The target is a DsrE family protein from an unclassified Flavobacterium.

Target sequence, possibly a single domain: MKNILLLSVFLMLVNPVKAQEKETAHRVVFQMTSAEIAEQKGLLNNIDNLIKLWKDDVTIHVVIHGPGIALVLAEKTTFKADLTRLIDSGVVFKVCENTLKQKGIDKKAIRNNMQFVPSGIAEIILKQEQGWSYIKSNF

Starting minibinder sequence: DEDLTPEEREEQERDKRIHALSELAEQANEQFIYYRRTLRRLEEAGAPSGEIDEARGLAEIYFAAKMGFLAQIQAEPQ

Modelled complex:
Amino acid sequence: MKNILLLSVFLMLVNPVKAQEKETAHRVVFQMTSAEIAEQKGLLNNIDNLIKLWKDDVTIHVVIHGPGIALVLAEKTTFKADLTRLIDSGVVFKVCENTLKQKGIDKKAIRNNMQFVPSGIAEIILKQEQGWSYIKSNF
Amino acid sequence: DEDLTPEEREEQERDKRIHALSELAEQANEQFIYYRRTLRRLEEAGAPSGEIDEARGLAEIYFAAKMGFLAQIQAEPQ
């Protein structure tokens, strides 16, 4: 925490990934909008399958908005251990702030280690414009 | 903005800090994945141990940076 500024400066000074842009890793953005446990489990299974198939050759973001917020509510989610494991593996979960405002949900109700974006739809658009593959998480 | 209450202004500034931290965590995560991939490739190629150790160290540094930025998001007041 106290060293976050120092780490930020270090990250800016050592950014060699741009020199590797031609070695295309797969980049996938999943859209999660469902409160249904089966659809949430399907999302996590699909993510696990891609990691098994591609290992470190895939980068995965999950954008959560609408009813999908149920997946990441700290007190309600049934997938706490799975989410922690996936975050530790490099999966990024992004929570739509517009959804939180519309539903009157405080950010403190969201489980730890989530990222936040102003608009889930806008984030998905930006990733597609950057060349990411888009998958809507349905069964 | 003149139309915001003090509470609304603080929430807006908190959201800006959280967005900045989220971007830094995402950038650190990209570096983590890059060096983890580099490590795997070097190991598979039987590269010199110095190169393998360097890639491992960088992956660990960027993972720690990612988790540090995420922890700062959680430390923000409501």
């Amino acid at each position: 925490m106290k060293n976050i500024l120092l780490l930020s400066v270090f990250l800016m000074l050592v950014n060699p990934v741009k020199a590797q842009e031609k070695e295309t890793a797969h980049r996938v953005v999943f859209q999660m909008t469902s409160a249904e446990i089966a659809e949430q489990k399907g999302l996590l299974n699909n993510i696990d399958n891609l990691i098994k198939l591609w290992k470190d050759d895939v980068t995965i973001h999950v954008v959560i908005h609408g009813p999908g917020i149920a997946l990441v509510l700290a007190e309600k989610t049934t997938f706490k251990a799975d989410l922690t494991r996936l975050i530790d593996s490099g999966v990024v979960f992004k929570v739509c702030e517009n959804t939180l405002k519309q539903k009157g949900i405080d950010k403190k109700a969201i489980r730890n280690n989530m990222q936040f974006v102003p608009s889930g739809i806008a984030e998905i658009i930006l990733k597609q414009e950057q060349g990411w593959s888009y998958i809507k998480s349905n069964f | 903005d003149e139309d915001l209450t003090p509470e609304e202004r603080e929430e807006q500034e908190r959201d800006k800090r959280i967005h900045a931290l989220s971007e830094l965590a995402e950038q650190a995560n990209e570096q983590f994945i890059y060096y983890r991939r580099t490590l795997r490739r070097l190991e598979e190629a039987g590269a010199p141990s110095g190169e393998i150790d360097e890639a491992r160290g960088l992956a660990e540094i960027y993972f720690a940076a990612k988790m540090g930025f995420l922890a700062q998001i959680q430390a923000e007041p409501q």

Every structure and binding outcome described here is a computational prediction, not a measurement.

Problem: What does E26D+L70P do to the starting binder?

Solution: Predicted affinity stays about the same, so the starting design remains the parent. In binder helix 1, Asp26 keeps the salt bridge to target Lys94 and hydrogen-bonds to His61. Being shorter, it loses both the bridge to Lys127 and an unfavorable approach to Glu123, which may cancel out. In helix 2, Pro70 touches target Asn113 as leucine does.

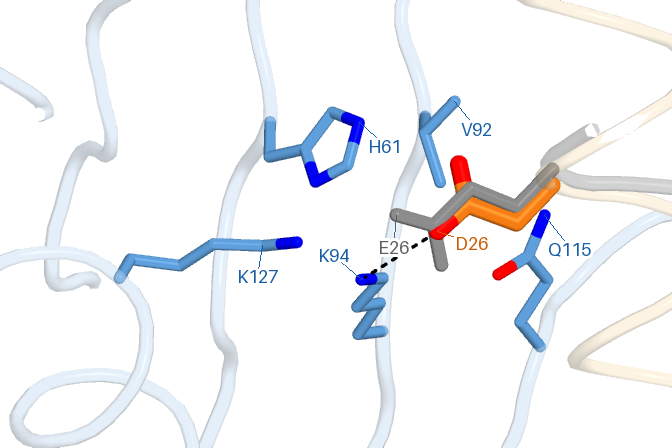
E26D with target His61, Lys94 and Lys127; in close-ups the old side chain is gray, the new one orange and target residues blue. The close-ups each come from a single predicted structure, whose polar contacts are dashed; only those that persist from model to model count as bonds in the text.

Problem: How does F63H+P77K compare with the parent?

Solution: The modelled interaction gets stronger, and this variant becomes the parent. Both sites lie in binder helix 2. Phe63 only rests against target Asp88, whereas His63 hydrogen-bonds to its side chain and backbone. Pro77 has no lasting contact, but the long Lys77 lies against target Lys107 and Phe116 and hydrogen-bonds to the Ile110 backbone. Either mutation could supply the gain.

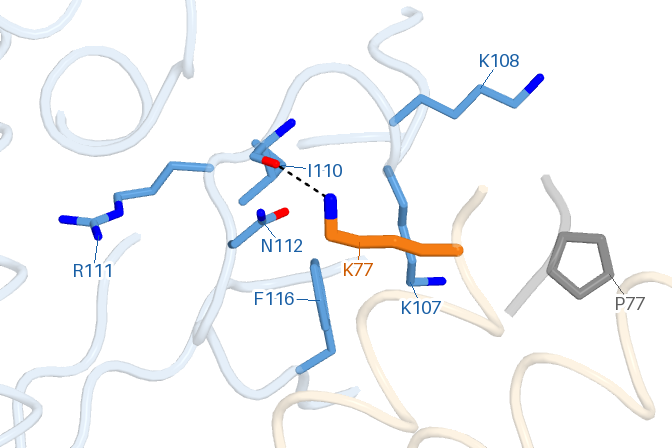
P77K with target Lys107, Ile110 and Phe116, the old binder laid onto the new pose.

Problem: What follows from H19Y+E51A?

Solution: The variant is about as likely to bind, by the model, and is not kept. In helix 1, binder Tyr19 gives up histidine's hydrogen bond to target Glu97 but extends its contact to Phe116 and Val117, perhaps an even trade. Binder position 51 makes no lasting contact either way.

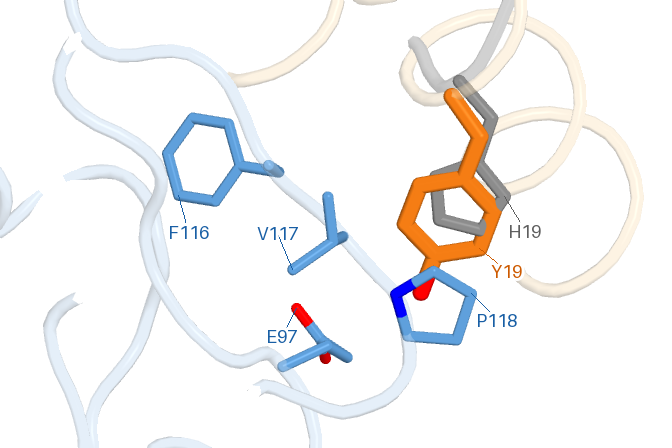
H19Y with target Glu97, Phe116, Val117 and Pro118.

Problem: Does R37V+M67Y alter the complex?

Solution: Predicted stability hardly moves, and the parent stays. Binder Val37, in helix 1, touches target Asp56 as arginine does. In helix 2, Met67 only grazes target Asn113, while Tyr67 rests against it and hydrogen-bonds to Asp88. Losses elsewhere, including binder Phe32's contact with target Gly90, may offset this.

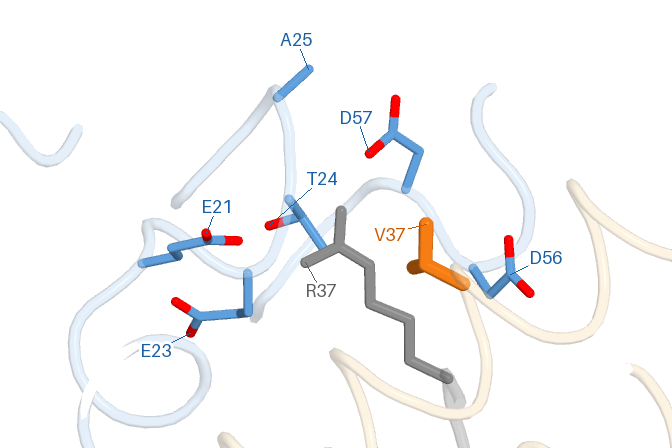
R37V with target Glu23, Asp56 and Asp57.

Problem: What is the effect of I18F+K66F?

Solution: Predicted affinity decreases, so the pair is dropped. Binder Phe18, in helix 1, meets target Lys107 and Phe116 just as isoleucine does. In helix 2, Phe66 gains nonpolar contact with target Ile87 and Val92 but cannot make lysine's hydrogen bond to the Ile87 backbone. That loss, or the bulk of either ring, may be responsible.

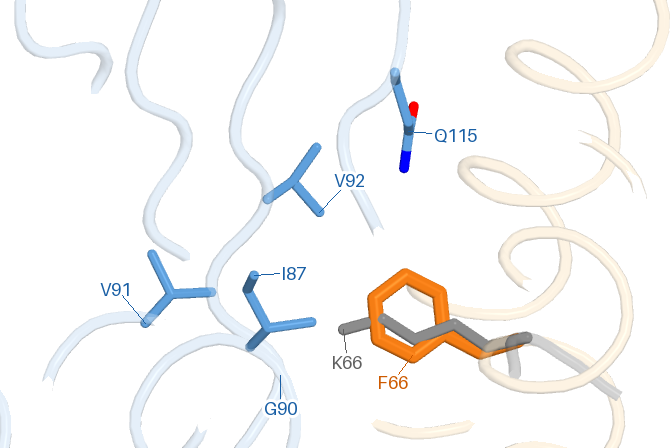
K66F with target Ile87, Gly90 and Val92.

Problem: How does the binder fare with R36N+K77D?

Solution: The pair is expected to hurt and is discarded. In helix 1, binder Arg36 forms a salt bridge with target Asp56 and a hydrogen bond to the Ser89 backbone; the short, neutral Asn36 only brushes Asp56. Binder Asp77 stays beside target Lys107 and gains a backbone hydrogen bond to Lys108, but loses Phe116 and Ile110. Reach and positive charge may matter at both sites.

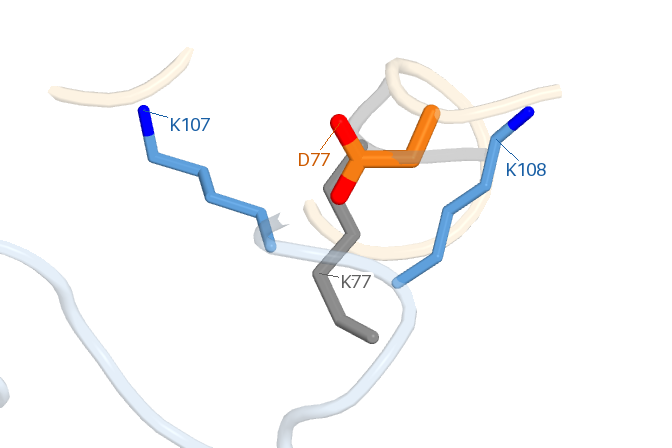
K77D with target Lys107 and Lys108, the old binder laid onto the new pose.

Problem: What happens with L70K+I73T in helix 2?

Solution: The modelled interaction gets much weaker, and the parent stays. Binder Lys70 leaves target Gln115 for Ile87 and a hydrogen bond to the Asn113 backbone. Thr73 still touches target Phe116, but with less nonpolar surface than isoleucine. On the other helix, binder Ser22 loses its hydrogen bond to the Phe116 backbone, suggesting a disturbance of the whole patch.

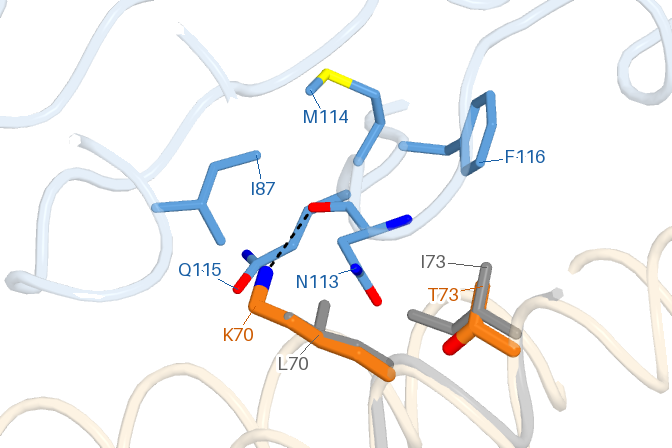
L70K+I73T with target Ile87, Asn113, Gln115 and Phe116.

Problem: Does D1E+Y34H make a difference?

Solution: Predicted affinity is essentially unchanged, and neither mutation is kept. The binder's first residue has no lasting target contact. In helix 1, Tyr34 only skims target Glu21, while His34 hydrogen-bonds to Glu23, apparently to little effect.

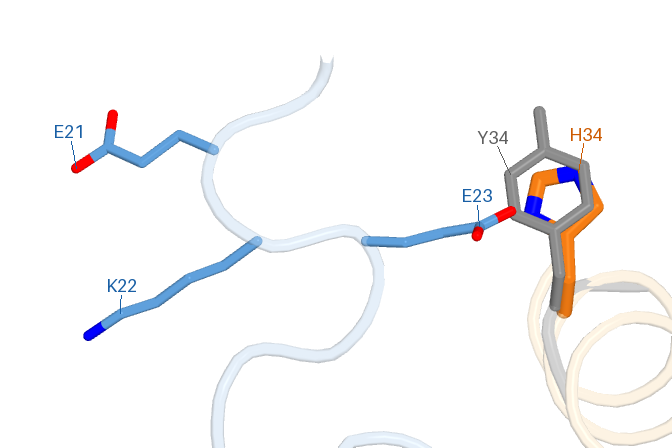
Y34H with target Glu21, Lys22 and Glu23.

Problem: What comes of E43Q+H63Y?

Solution: The modelled interaction holds level, so the parent stays. Binder position 43, in helix 1, does not engage the target. Tyr63 loses histidine's bond to the backbone of target Asp88 but still hydrogen-bonds to its side chain, which may be enough.

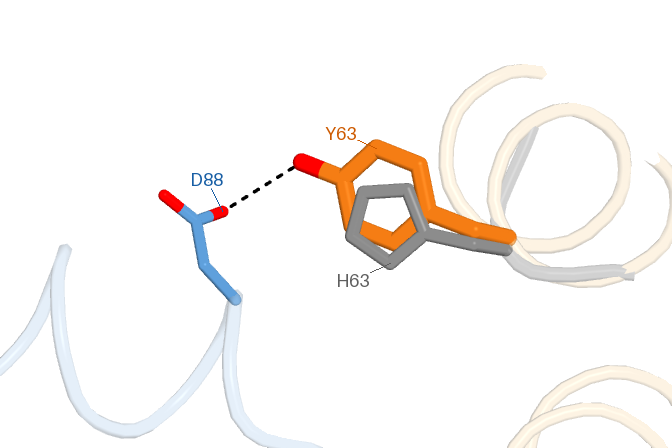
H63Y with target Asp88.

Problem: And if the mutations are combined as Y34H+H63Y?

Solution: The model finds binding about as likely as for the parent, which is retained. Binder Tyr63 again hydrogen-bonds to target Asp88. His34 now touches target Gln20 instead of Glu23, suggesting that it has no fixed partner.

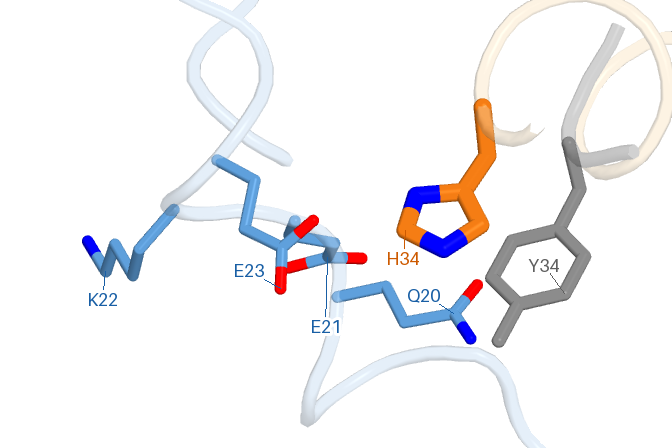
Y34H with target Gln20, Glu21 and Glu23.

Problem: Where does R36Y+H63F leave the binder?

Solution: It is less likely to bind, by the model, and the variant is set aside. Binder Tyr36 touches target Asp56 but lacks the salt bridge and the Ser89 hydrogen bond, and binder Arg40 also loses its bridge to Asp56. Phe63 cannot hydrogen-bond to target Asp88. Both aspartates lose polar partners, a plausible cause.

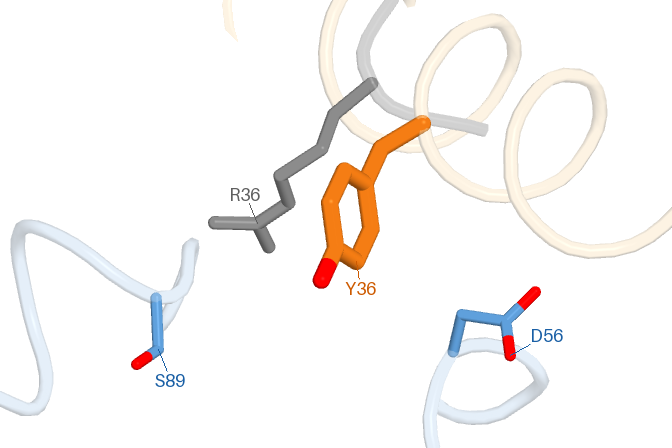
R36Y with target Asp56 and Ser89.

Problem: What does R40Q+I73P do?

Solution: It is predicted to destabilize the complex greatly and is not kept. In helix 1, binder Arg40 bridges target Asp56 and Asp57, whereas neutral Gln40 only grazes Lys55 and Asp56. Binder Pro73 loses target Phe116 and may distort helix 2. The two effects cannot be separated here.

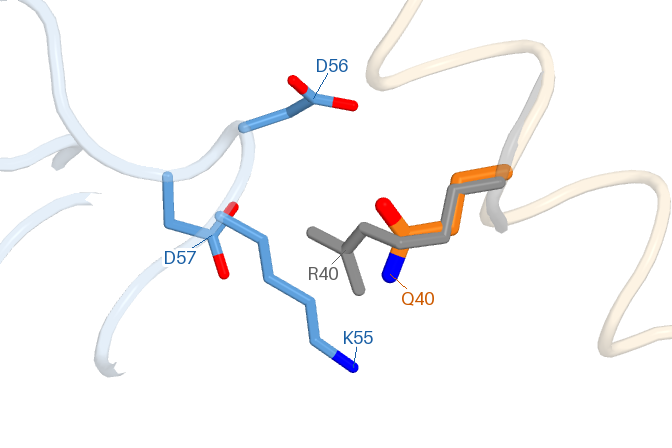
R40Q with target Lys55, Asp56 and Asp57.

Problem: How does R37V+R41N, in helix 1, compare?

Solution: The modelled interaction gets weaker, leaving the parent in place. Binder Val37 still touches target Asp56, and position 41 merely shifts from brushing target Glu21 to brushing Lys22. These contacts do not explain the decline, though removing positive charge near an acidic region might.

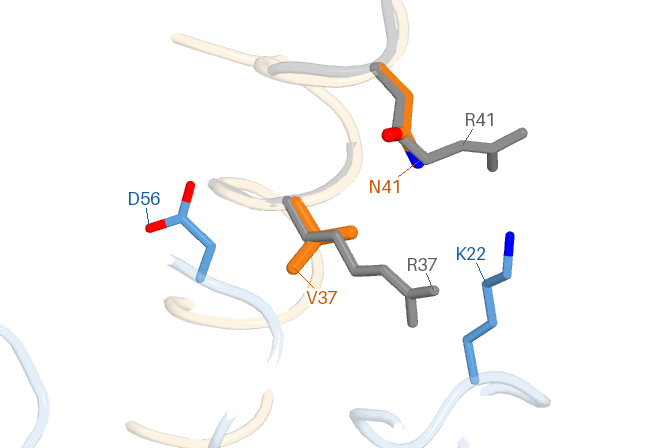
R37V+R41N with target Lys22 and Asp56, the old binder laid onto the new pose.

Problem: What is the result of S22F+F32T in helix 1?

Solution: Predicted affinity decreases sharply, and the pair is dropped. Binder Phe22 lies against target Gln115 and Phe116 without serine's hydrogen bonds to them, and Thr32 loses target Gly90. Binder Ile18 also parts from target Lys107 and Phe116, so the ring at 22 may be prying this end of the helix away.

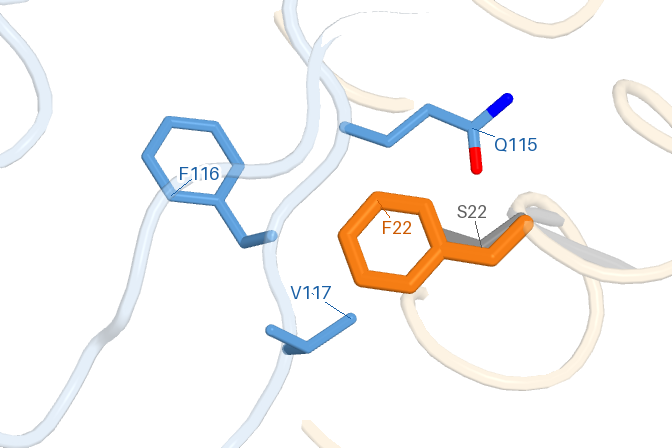
S22F with target Gln115, Phe116 and Val117, the old binder laid onto the new pose.

Problem: What about L70I+I73M?

Solution: The variant is far less likely to bind, by the model, and is discarded. Binder Ile70 keeps target Asn113 but loses Gln115, and Met73 leaves Phe116, only skimming Met114 and Gln115. Binder Ser22 loses its bonds to Gln115 and Phe116. Both replacements are nonpolar, so shape seems to matter here as well as hydrophobicity.

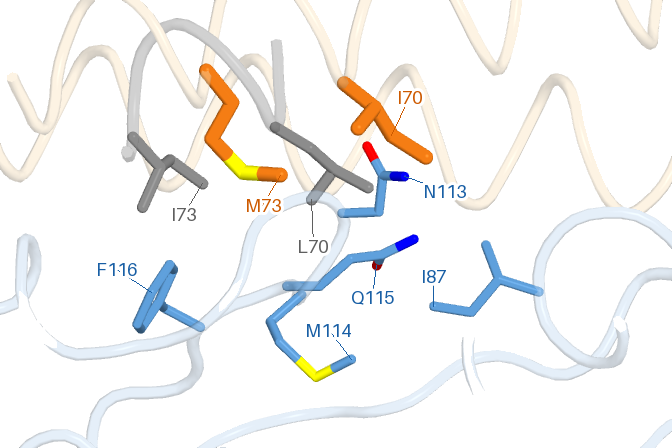
L70I+I73M with target Asn113, Met114, Gln115 and Phe116.

Problem: How does H19I+Q74D affect the complex?

Solution: It is predicted to stabilize it, and the variant becomes the parent. Binder Ile19 trades the hydrogen bond to target Glu97 for a wider nonpolar contact that takes in Phe116 and Val117. In helix 2, Asp74 touches target Asn112 and hydrogen-bonds to the Asn113 backbone, just like glutamine. Tyr19 reaches the same residues as Ile19 without a gain, so the contacts alone do not explain this result.

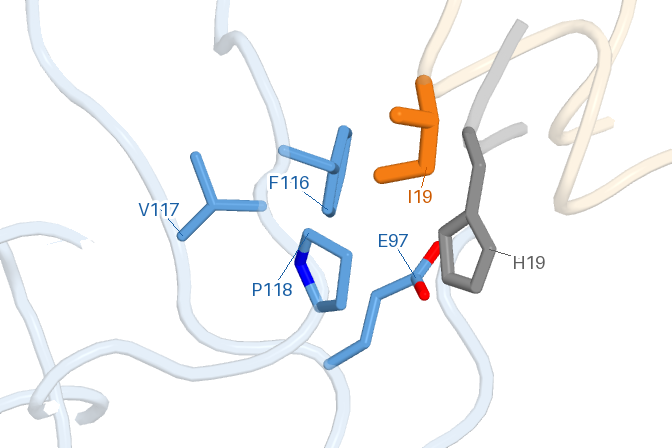
H19I with target Glu97, Phe116, Val117 and Pro118.

Problem: What does R41K+I61M change?

Solution: Predicted affinity stays much the same, and the parent is retained. Binder Lys41 keeps the positive charge and brushes target Glu23 instead of Thr24 and Asp57. In helix 2, Met61 adds a contact with target Phe10 that brings no evident benefit.

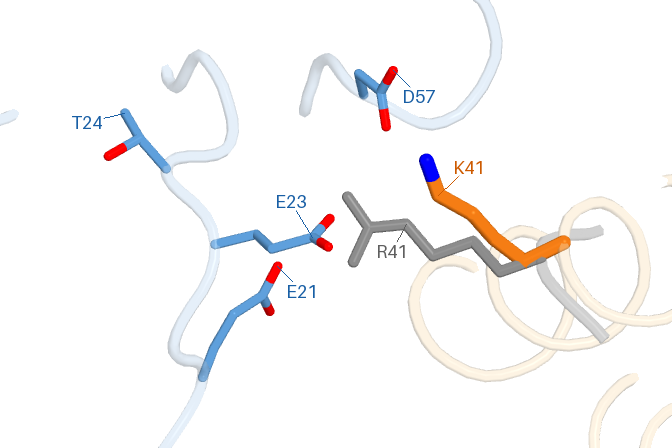
R41K with target Glu23, Thr24 and Asp57.

Problem: What happens with R37F+R40Y?

Solution: These mutations are expected to hurt and are not kept. In this parent, binder Arg37 hydrogen-bonds to target Thr24 and bridges Asp57, while Arg40 bridges Asp56 and Asp57. Phe37 merely rests on the aspartates, Tyr40 moves to target Lys55, and the binder's pose shifts. Lost charge pairing is a likely cause.

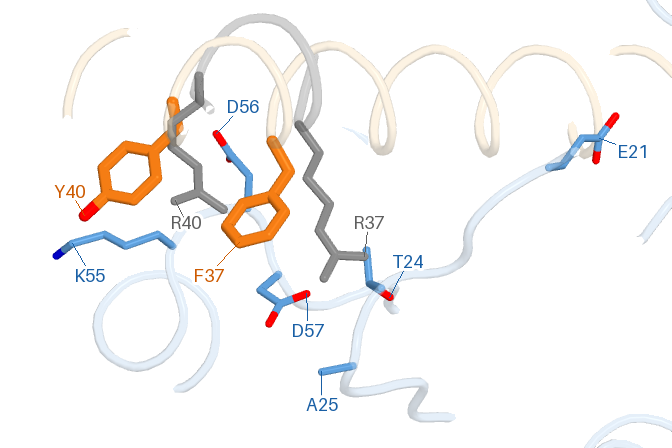
R37F+R40Y with target Thr24, Lys55, Asp56 and Asp57.

Problem: How does I19T+I33V fare?

Solution: The modelled interaction is about as strong as before, so the parent stays. Binder Thr19 loses target Phe116 and Val117 but restores a hydrogen bond to Glu97, which may compensate. In helix 1, the smaller Val33 loosens isoleucine's contact with target Thr59 at no clear cost.

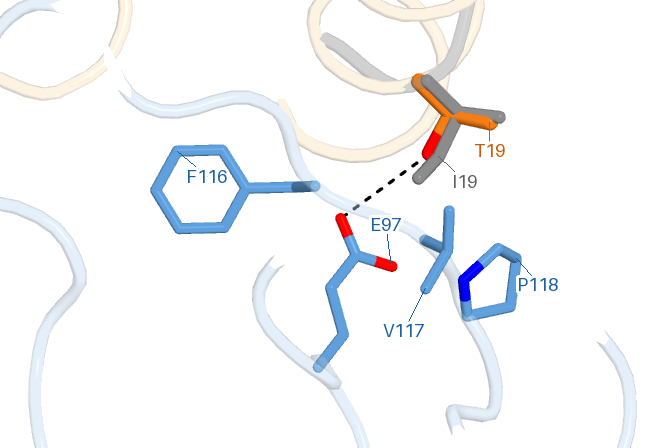
I19T with target Glu97, Phe116, Val117 and Pro118.

The best design overall carries H19I+F63H+Q74D+P77K. It has a confidently modelled interface and is far more likely to bind, by the model, than the starting design.

Final sequence: DEDLTPEEREEQERDKRIIALSELAEQANEQFIYYRRTLRRLEEAGAPSGEIDEARGLAEIYHAAKMGFLAQIDAEKQ

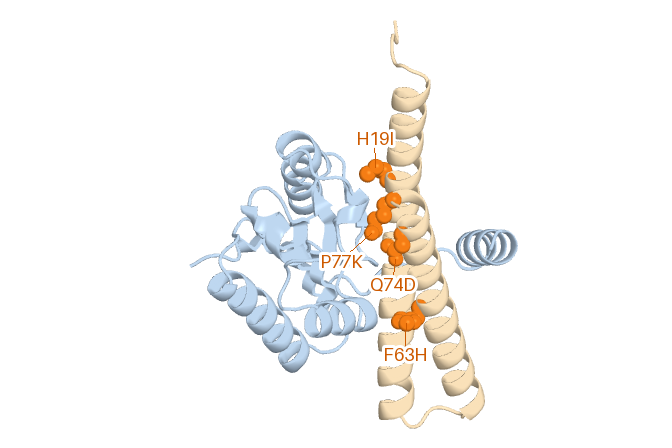
The final complex, with the target pale blue, the binder pale orange and side chains that differ from the start as orange spheres.

What do the predictions favor against this target? Since mutations come in pairs, individual roles remain inferences. Around target Gln115 and Phe116, they favor a close fit from both binder helices: Ile18, a small hydrogen-bonding Ser22, Leu70 and Ile73. Every variant that replaces Ser22 or Ile73 has much lower predicted affinity. Nearby, binder position 19 accepts isoleucine or threonine, and Asp74 suits the edge by target Asn112.

The target's acidic residues appear to want polar partners: binder Arg36 and Arg40, supported by Arg37, for Asp56 and Asp57, and a hydrogen-bonding histidine or tyrosine at 63 for Asp88. Long lysines at binder positions 66 and 77 reach the target backbone at Ile87 and Ile110, while an acidic side chain at 26 pairs with target Lys94.

The predictions argue against bulk at binder position 22, threonine, methionine or proline at 73, aromatic or neutral replacements for Arg36 and Arg40, phenylalanine at 66 and aspartate at 77. Changes at binder positions 1, 34, 43, 51 and 61 appear to offer little.